# A nanobody against a bacterial four helix bundle protein

The starting design was a nanobody of 123 residues that sat with all three of its binding loops against a largely helical surface of its target, a bacterial four helix bundle protein.

Target sequence: MLRTYQDLKVWQKAYALCLRVYKVTRIFPAEERYGLTSQMRRAAISIPCNIAEGYGRKTRKEYVQALYIAYGFNCVLETHVLWAVYLGYIASEGMKGLEEEIREVERMLKGLISSLESKE

Starting nanobody: QVQLVETGGGLVQPGGSLRLSCTASGFTFSHSMEYWVRQAPGKGLEWLSEIVPALGVTDYADSVKGRFTISRDNAKNTLYLQMNSLQPDDTAVYFCAKQVFGPGMGSEGKEYWGQGTQVTVSS

This is the structural model for those sequences.
Amino acid sequence: MLRTYQDLKVWQKAYALCLRVYKVTRIFPAEERYGLTSQMRRAAISIPCNIAEGYGRKTRKEYVQALYIAYGFNCVLETHVLWAVYLGYIASEGMKGLEEEIREVERMLKGLISSLESKE
Amino acid sequence: QVQLVETGGGLVQPGGSLRLSCTASGFTFSHSMEYWVRQAPGKGLEWLSEIVPALGVTDYADSVKGRFTISRDNAKNTLYLQMNSLQPDDTAVYFCAKQVFGPGMGSEGKEYWGQGTQVTVSS
């Protein structure tokens, strides 16, 4: 039984992904604080925030729209992770874990969207 | 409308302490990223510290780590910066900022800034 957006599994996974991004970016070079560090943290936070906003929307169409926005930020975060790997801020082993978490969030967003769209 | 108001600035002697407060008002729901920034005379903005209440994490610039502590009182919707062992080069205008996500905040959220409070460290 769902009481709040925090009961959504996809929100819980997006929240955990945010914690991972915050921890990983803590060791980035100081010159990235207003660059890649800031961009990665903002993209990561936007995922669960758009899920929560969509859950509070009046219509199913508005809910689905917010979920697609969260999906877009999940893609943006993946792009930032690739840049961080190329720049040497994230080791290859750390990339694998982040990529798996990003993929899980992606799958869950697609599943929730599909479920909401099929209730016609 | 979200409004941020800083208080607690002033004149302090080297080695002294101050606690800055940043009180937010005018929003119903939010997830937020909150932080402190300062601007010394003739210099650019320097990020100091950040808290994400929903994640329970904090972070600090190396220049203030160990001397400054960010905290939050959720009941009062107030962000704090405890500043200890202040030195003359900590003299600056200190701003709080908040990036808020939630209903009515748009897809990327919205960033708000206070007007700043002056901290002067001088003998």

Residues are numbered sequentially along each chain, without an antibody numbering scheme. All structures and binding effects were model predictions, and experiments might show something different.

In the binder's CDR2 loop, Val52, Leu55 and Val57 covered a hydrophobic patch formed by target Tyr15, Cys18, Leu19, Tyr22 and Ile45. Beside them, binder Glu50 formed salt bridges with target Arg33 and Arg41, and binder Asp59 with Arg26 and Arg41. CDR1 and CDR3 converged around target Arg42, Ile45 and Cys49, while the binder's framework residue Trp47 rested against target Arg33 and Tyr34.

## 1. D59W

The complex bearing D59W was predicted to be far looser than the starting complex. Binder Asp59 had paired with target Arg26 and Arg41, and tryptophan offered these cations a bulky, neutral ring in place of a carboxylate. The variant could not be placed reliably, so the loss of charge pairing was an inferred cause.

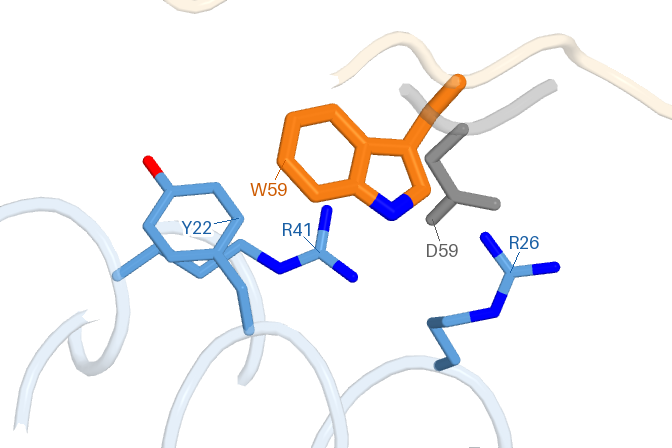
D59W beside target Tyr22, Arg26 and Arg41, with the old side chain in gray, the new one in orange and target residues in blue. Each close-up shows one of several predicted models, with close polar atoms joined by dashes; the text follows the consensus of the predictions, so the two can differ.

## 2. V57I

In the V57I variant, the modelled association with the target was stronger than in the starting design. Valine at this CDR2 position had touched only target Tyr22, whereas isoleucine also reached Cys18 and Leu19, probably burying more nonpolar surface. The binder shifted, giving up contacts from its His31 to target Tyr5 and its Met33 to target Arg42, along with a backbone hydrogen bond from its Ala54 to target Tyr15. This variant became the running best.

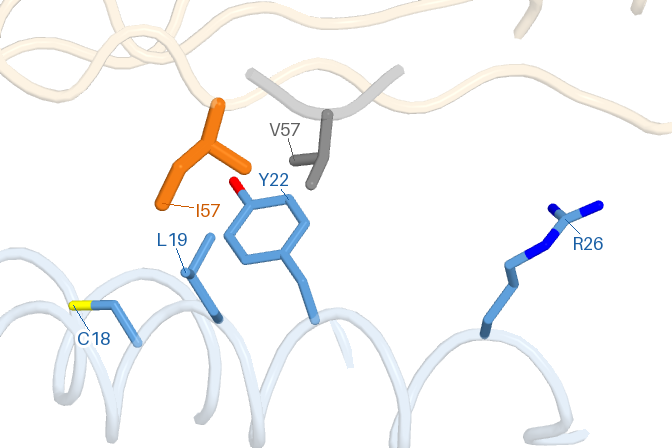
V57I with target Cys18, Leu19, Tyr22 and Arg26.

## 3. D59S

When D59S was applied to the running best, predicted binding fell steeply. Binder Asp59 had lain against target Tyr22 while bridging Arg26 and Arg41, and the serine variant had no dependable placement. Since a small neutral residue fared poorly, as a large one had, missing charge seemed a better explanation than crowding alone.

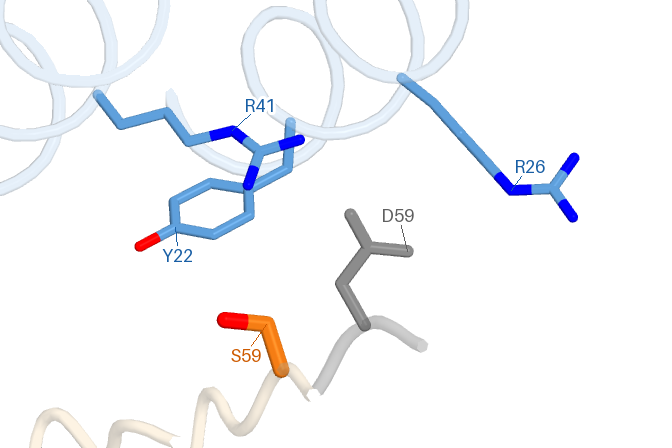
D59S with target Tyr22, Arg26 and Arg41.

## 4. I57Y

The prediction classed I57Y as strongly affinity-reducing. Binder Ile57 had fitted against target Cys18, Leu19 and Tyr22, but with tyrosine the arrangement of the complex was uncertain. Either the rigid ring or the cost of burying its hydroxyl group could have been responsible.

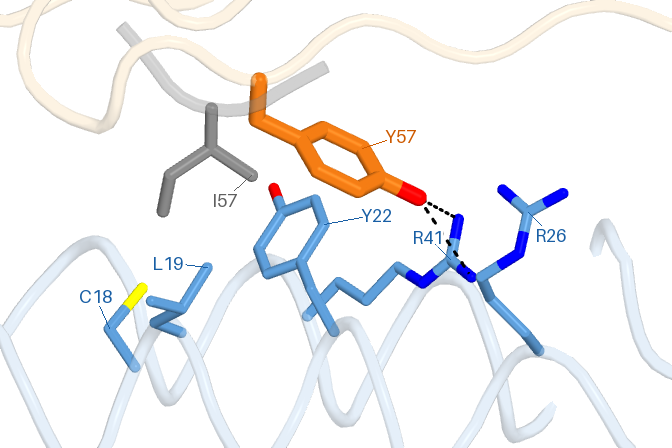
I57Y with target Cys18, Leu19, Tyr22, Arg26 and Arg41.

## 5. V52L

Carrying V52L, the binder was expected to attach far less firmly than the running best. Its Val52, in CDR2, had nestled against target Tyr22 and Ile45, and no trustworthy structure emerged with leucine. The replacement preserved hydrophobicity but lengthened the side chain and moved its branch outward, which suggested a site with little spare room.

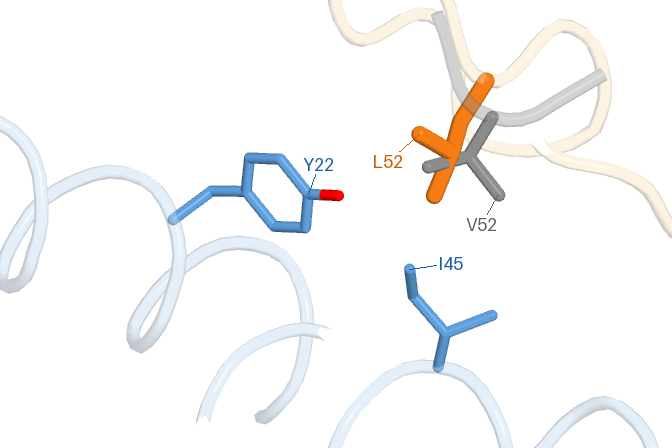
V52L with target Tyr22 and Ile45.

## 6. I57F

With I57F, the computed complex was much looser than with the running best. The contacts of binder Ile57 with target Cys18, Leu19 and Tyr22 again gave way to an ill-defined arrangement. Because phenylalanine lacks the hydroxyl of tyrosine, the size and flat shape of the ring became the likelier explanation for both results.

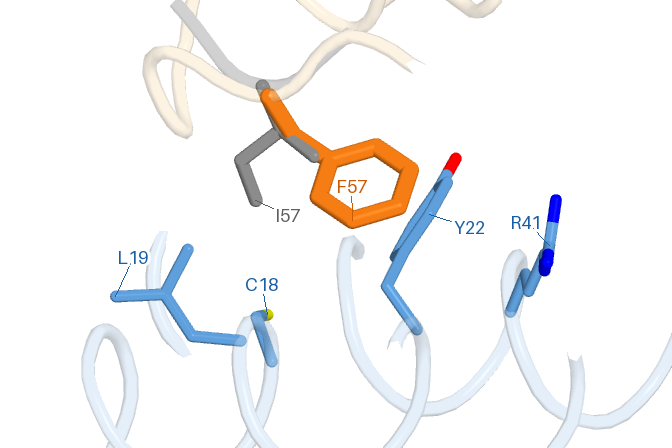
I57F, laid onto the earlier design's pose, with target Cys18, Leu19, Tyr22 and Arg41.

## 7. S30T

In the S30T variant, predicted binding was about as strong as in the running best. Neither serine nor threonine at this CDR1 position kept a consistent contact with the target, so the added methyl group presumably had nothing to engage. The replacement was not retained.

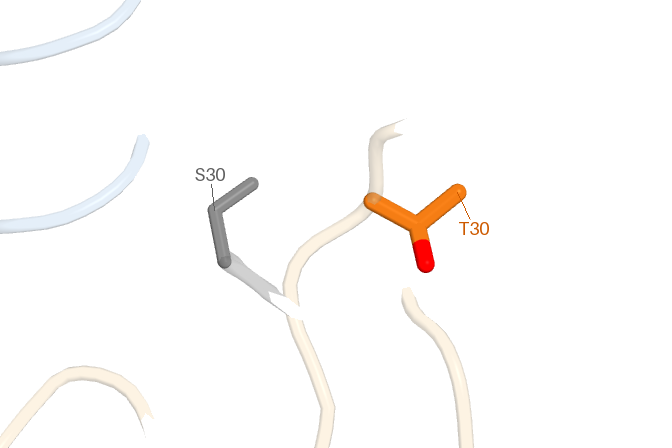
S30T, with the old binder laid onto the new pose and no target residue near enough to draw.

## 8. V52M

When V52M was introduced, modelled binding dropped sharply. Binder Val52 had met target Tyr22 and Ile45, whereas the methionine variant could not be positioned with confidence. Methionine is unbranched and flexible, yet it shares the greater reach of leucine, which supported the inference that this site needed a short side chain.

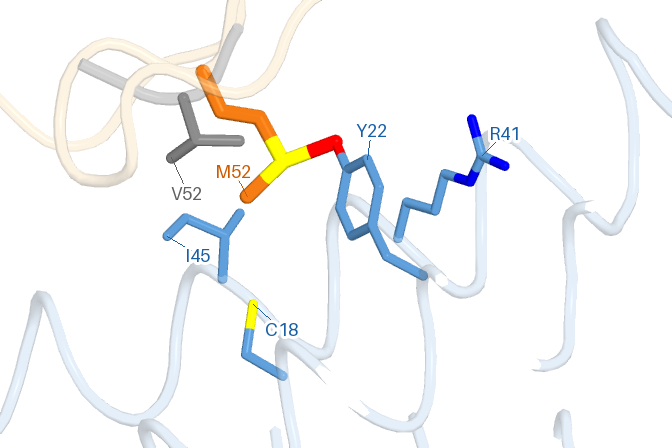
V52M with target Cys18, Tyr22, Arg41 and Ile45.

## 9. H31V

The computed effect of H31V was to reduce affinity. In the running best, His31 of CDR1 had touched target Cys49 and Glu53 and formed a hydrogen bond with the latter. Valine kept only the Cys49 contact, and elsewhere binder Ile57 parted from target Cys18 and binder Asp59 from target Tyr22. Both the missing polar ring and the slacker fit of CDR2 may have contributed.

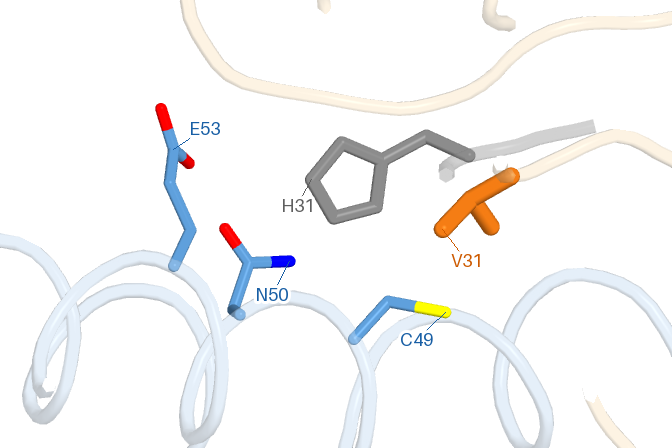
H31V with target Cys49, Asn50 and Glu53.

## 10. F101W

Carrying F101W, the binder was predicted to attach more firmly. Phenylalanine at this CDR3 position had lain against target Arg42 and Ile45. Tryptophan preserved both contacts and added a hydrogen bond to target Ser46, a plausible source of the gain, since indole has an NH donor that a phenyl ring lacks. The running best now contained V57I and F101W.

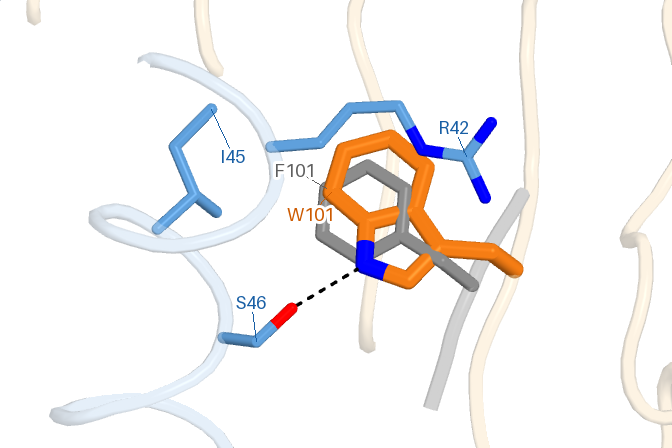
F101W with target Arg42, Ile45 and Ser46.

## 11. I57V

The complex bearing the reversion I57V was modelled as far looser than that of the running best. Valine kept target Tyr22 but lost Cys18 and Leu19, and the binder moved. Its Leu55 left target Pro48 and its Asp59 left Tyr22.

Binder Trp47 gained contact with target Tyr34, binder Gln99 formed a hydrogen bond to target Arg42, and binder Lys65 drew away from the like charge of target Arg26. These changes evidently did not compensate, and isoleucine was thus preferred to valine in both backgrounds.

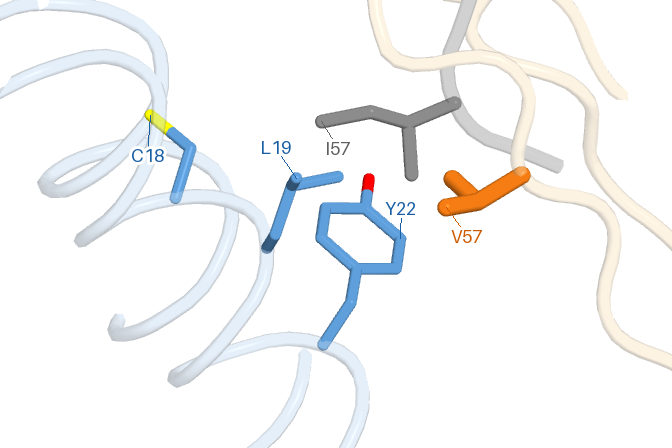
I57V with target Cys18, Leu19 and Tyr22.

## 12. D59E

In the D59E variant, the predicted association was much weaker than in the running best. Glutamate retained the contact with target Tyr22 and the salt bridge to Arg26, but lost the bridge to Arg41. Binder Val52 and Ile57 also separated from target Tyr22 and Cys18, respectively, and new interactions by binder Trp47 and Gln99 did not make up the difference. Charge alone therefore seemed insufficient: the shorter aspartate probably held its carboxylate where both arginines could reach it.

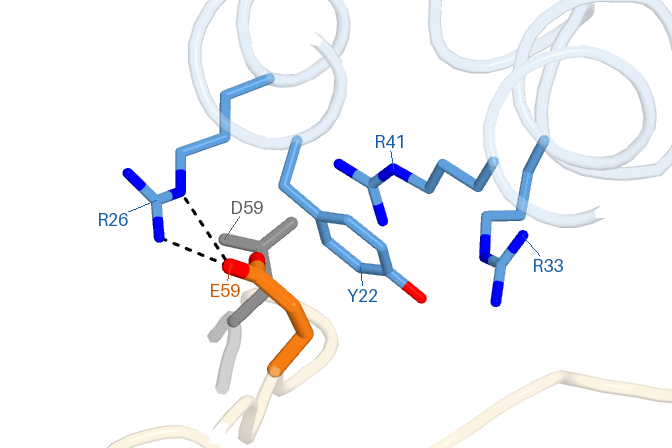
D59E with target Tyr22, Arg26, Arg33 and Arg41.

## 13. G109D

When G109D was applied, computed binding went up. Glycine at this CDR3 position had made no lasting contact, whereas aspartate formed a salt bridge with target Arg42. The backbone of binder Pro103 also gained a hydrogen bond to target Asn50, suggesting that the new charge pair helped to seat the loop. G109D joined V57I and F101W in the running best.

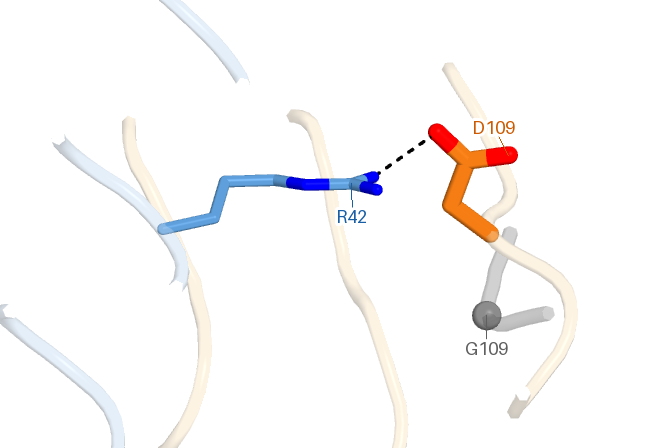
G109D with target Arg42.

## 14. H31L

H31L was predicted to be strongly affinity-reducing. Binder His31 by then rested on target Ser46 and Cys49, and leucine touched only Cys49. As with valine, an aliphatic group appeared to suit these partly polar surroundings less well than imidazole, although so small a change in contacts did not explain the size of the loss.

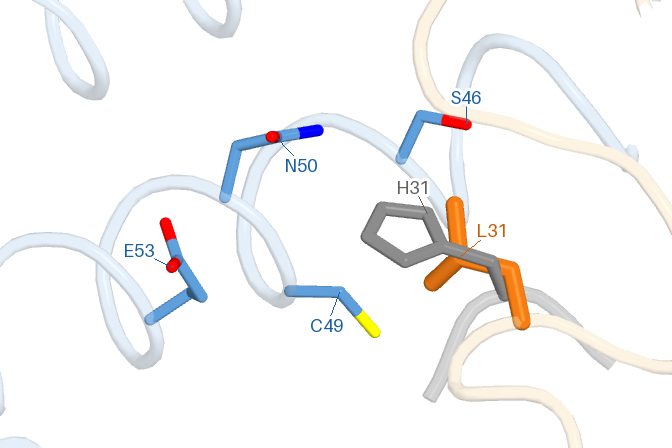
H31L with target Ser46, Cys49, Asn50 and Glu53.

## 15. W101F

Carrying the reversion W101F, the binder was expected to attach about as firmly as the running best. Phenylalanine stayed against target Arg42 and Ile45 without the hydrogen bond to Ser46. Binder Leu55 exchanged target Cys18 for Cys49, binder His31 left target Ser46, and binder Glu50 lost its bridge to target Arg33.

The contacts did not explain why these losses were tolerated. Possibly the hydrogen bond mattered less once binder Asp109 helped to hold CDR3. Trp101 remained in the running best.

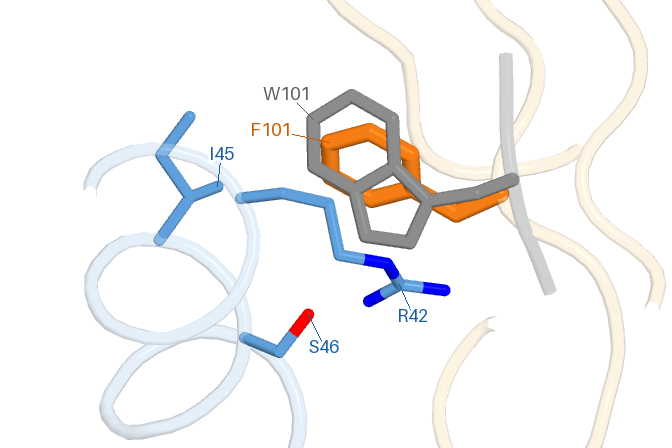
W101F with target Arg42, Ile45 and Ser46.

## 16. M33I

The complex bearing M33I was predicted to be about as tight as that of the running best. Binder Met33, in CDR1, had only grazed target Tyr22, while isoleucine settled against target Ile45. This exchange of nonpolar contacts brought no evident advantage, and methionine was kept.

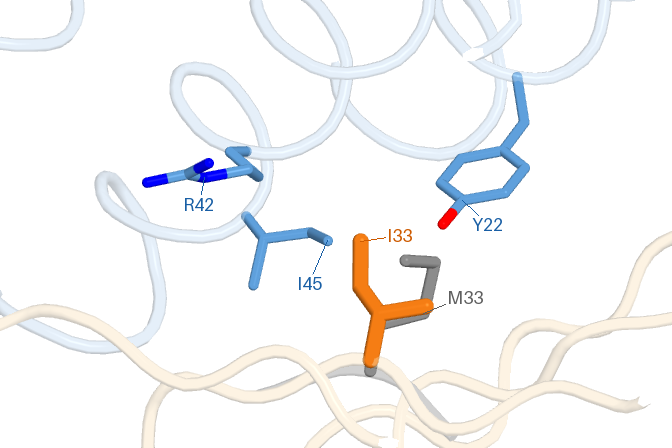
M33I with target Tyr22, Arg42 and Ile45.

## The final design and the preferences of the target

The best design overall was that of step 13, which combined V57I, F101W and G109D. Its predicted binding was far better than that of the start, and its interface was modelled with confidence.

Final nanobody: QVQLVETGGGLVQPGGSLRLSCTASGFTFSHSMEYWVRQAPGKGLEWLSEIVPALGITDYADSVKGRFTISRDNAKNTLYLQMNSLQPDDTAVYFCAKQVWGPGMGSEDKEYWGQGTQVTVSS

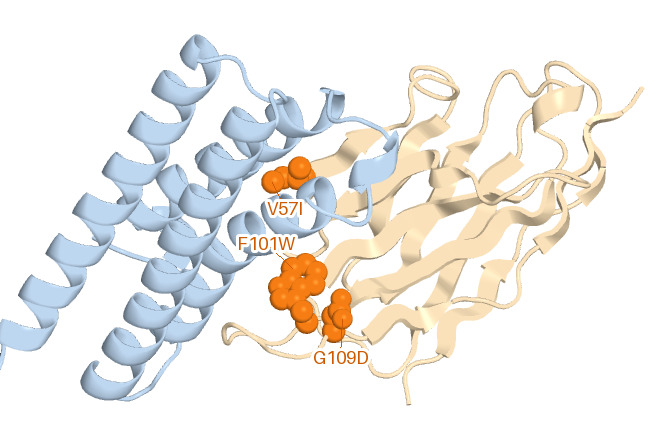
The whole final complex, with the target in pale blue, the binder in pale orange and the side chains that differ from the start as orange spheres.

The predictions favored a closely fitted hydrophobic CDR2, with acidic residues facing the target's arginines. Isoleucine was the best residue tried at binder position 57, where it finally spanned target Tyr15, Cys18, Leu19 and Tyr22. Position 52 favored the compact valine against target Tyr22 and Ile45, and position 59 favored aspartate, which engaged both Arg26 and Arg41. Binder Glu50 and Leu55 also made extensive contacts, but were never varied.

In the other loops, the predictions favored histidine at binder position 31 and aspartate at 109, opposite target Arg42. Both aromatic residues tried at binder position 101 were accommodated, with tryptophan ahead only before Asp109 was present. Conservative replacements at positions 30 and 33 made little difference.

The predictions argued against aromatic rings or the shorter valine at binder position 57, longer side chains at 52, neutral or longer residues at 59, and aliphatic residues at 31. At positions 52, 57 and 59, a difference of a single methylene group was enough to cause a large loss of predicted binding, so length and shape had to match the site as closely as chemical character did.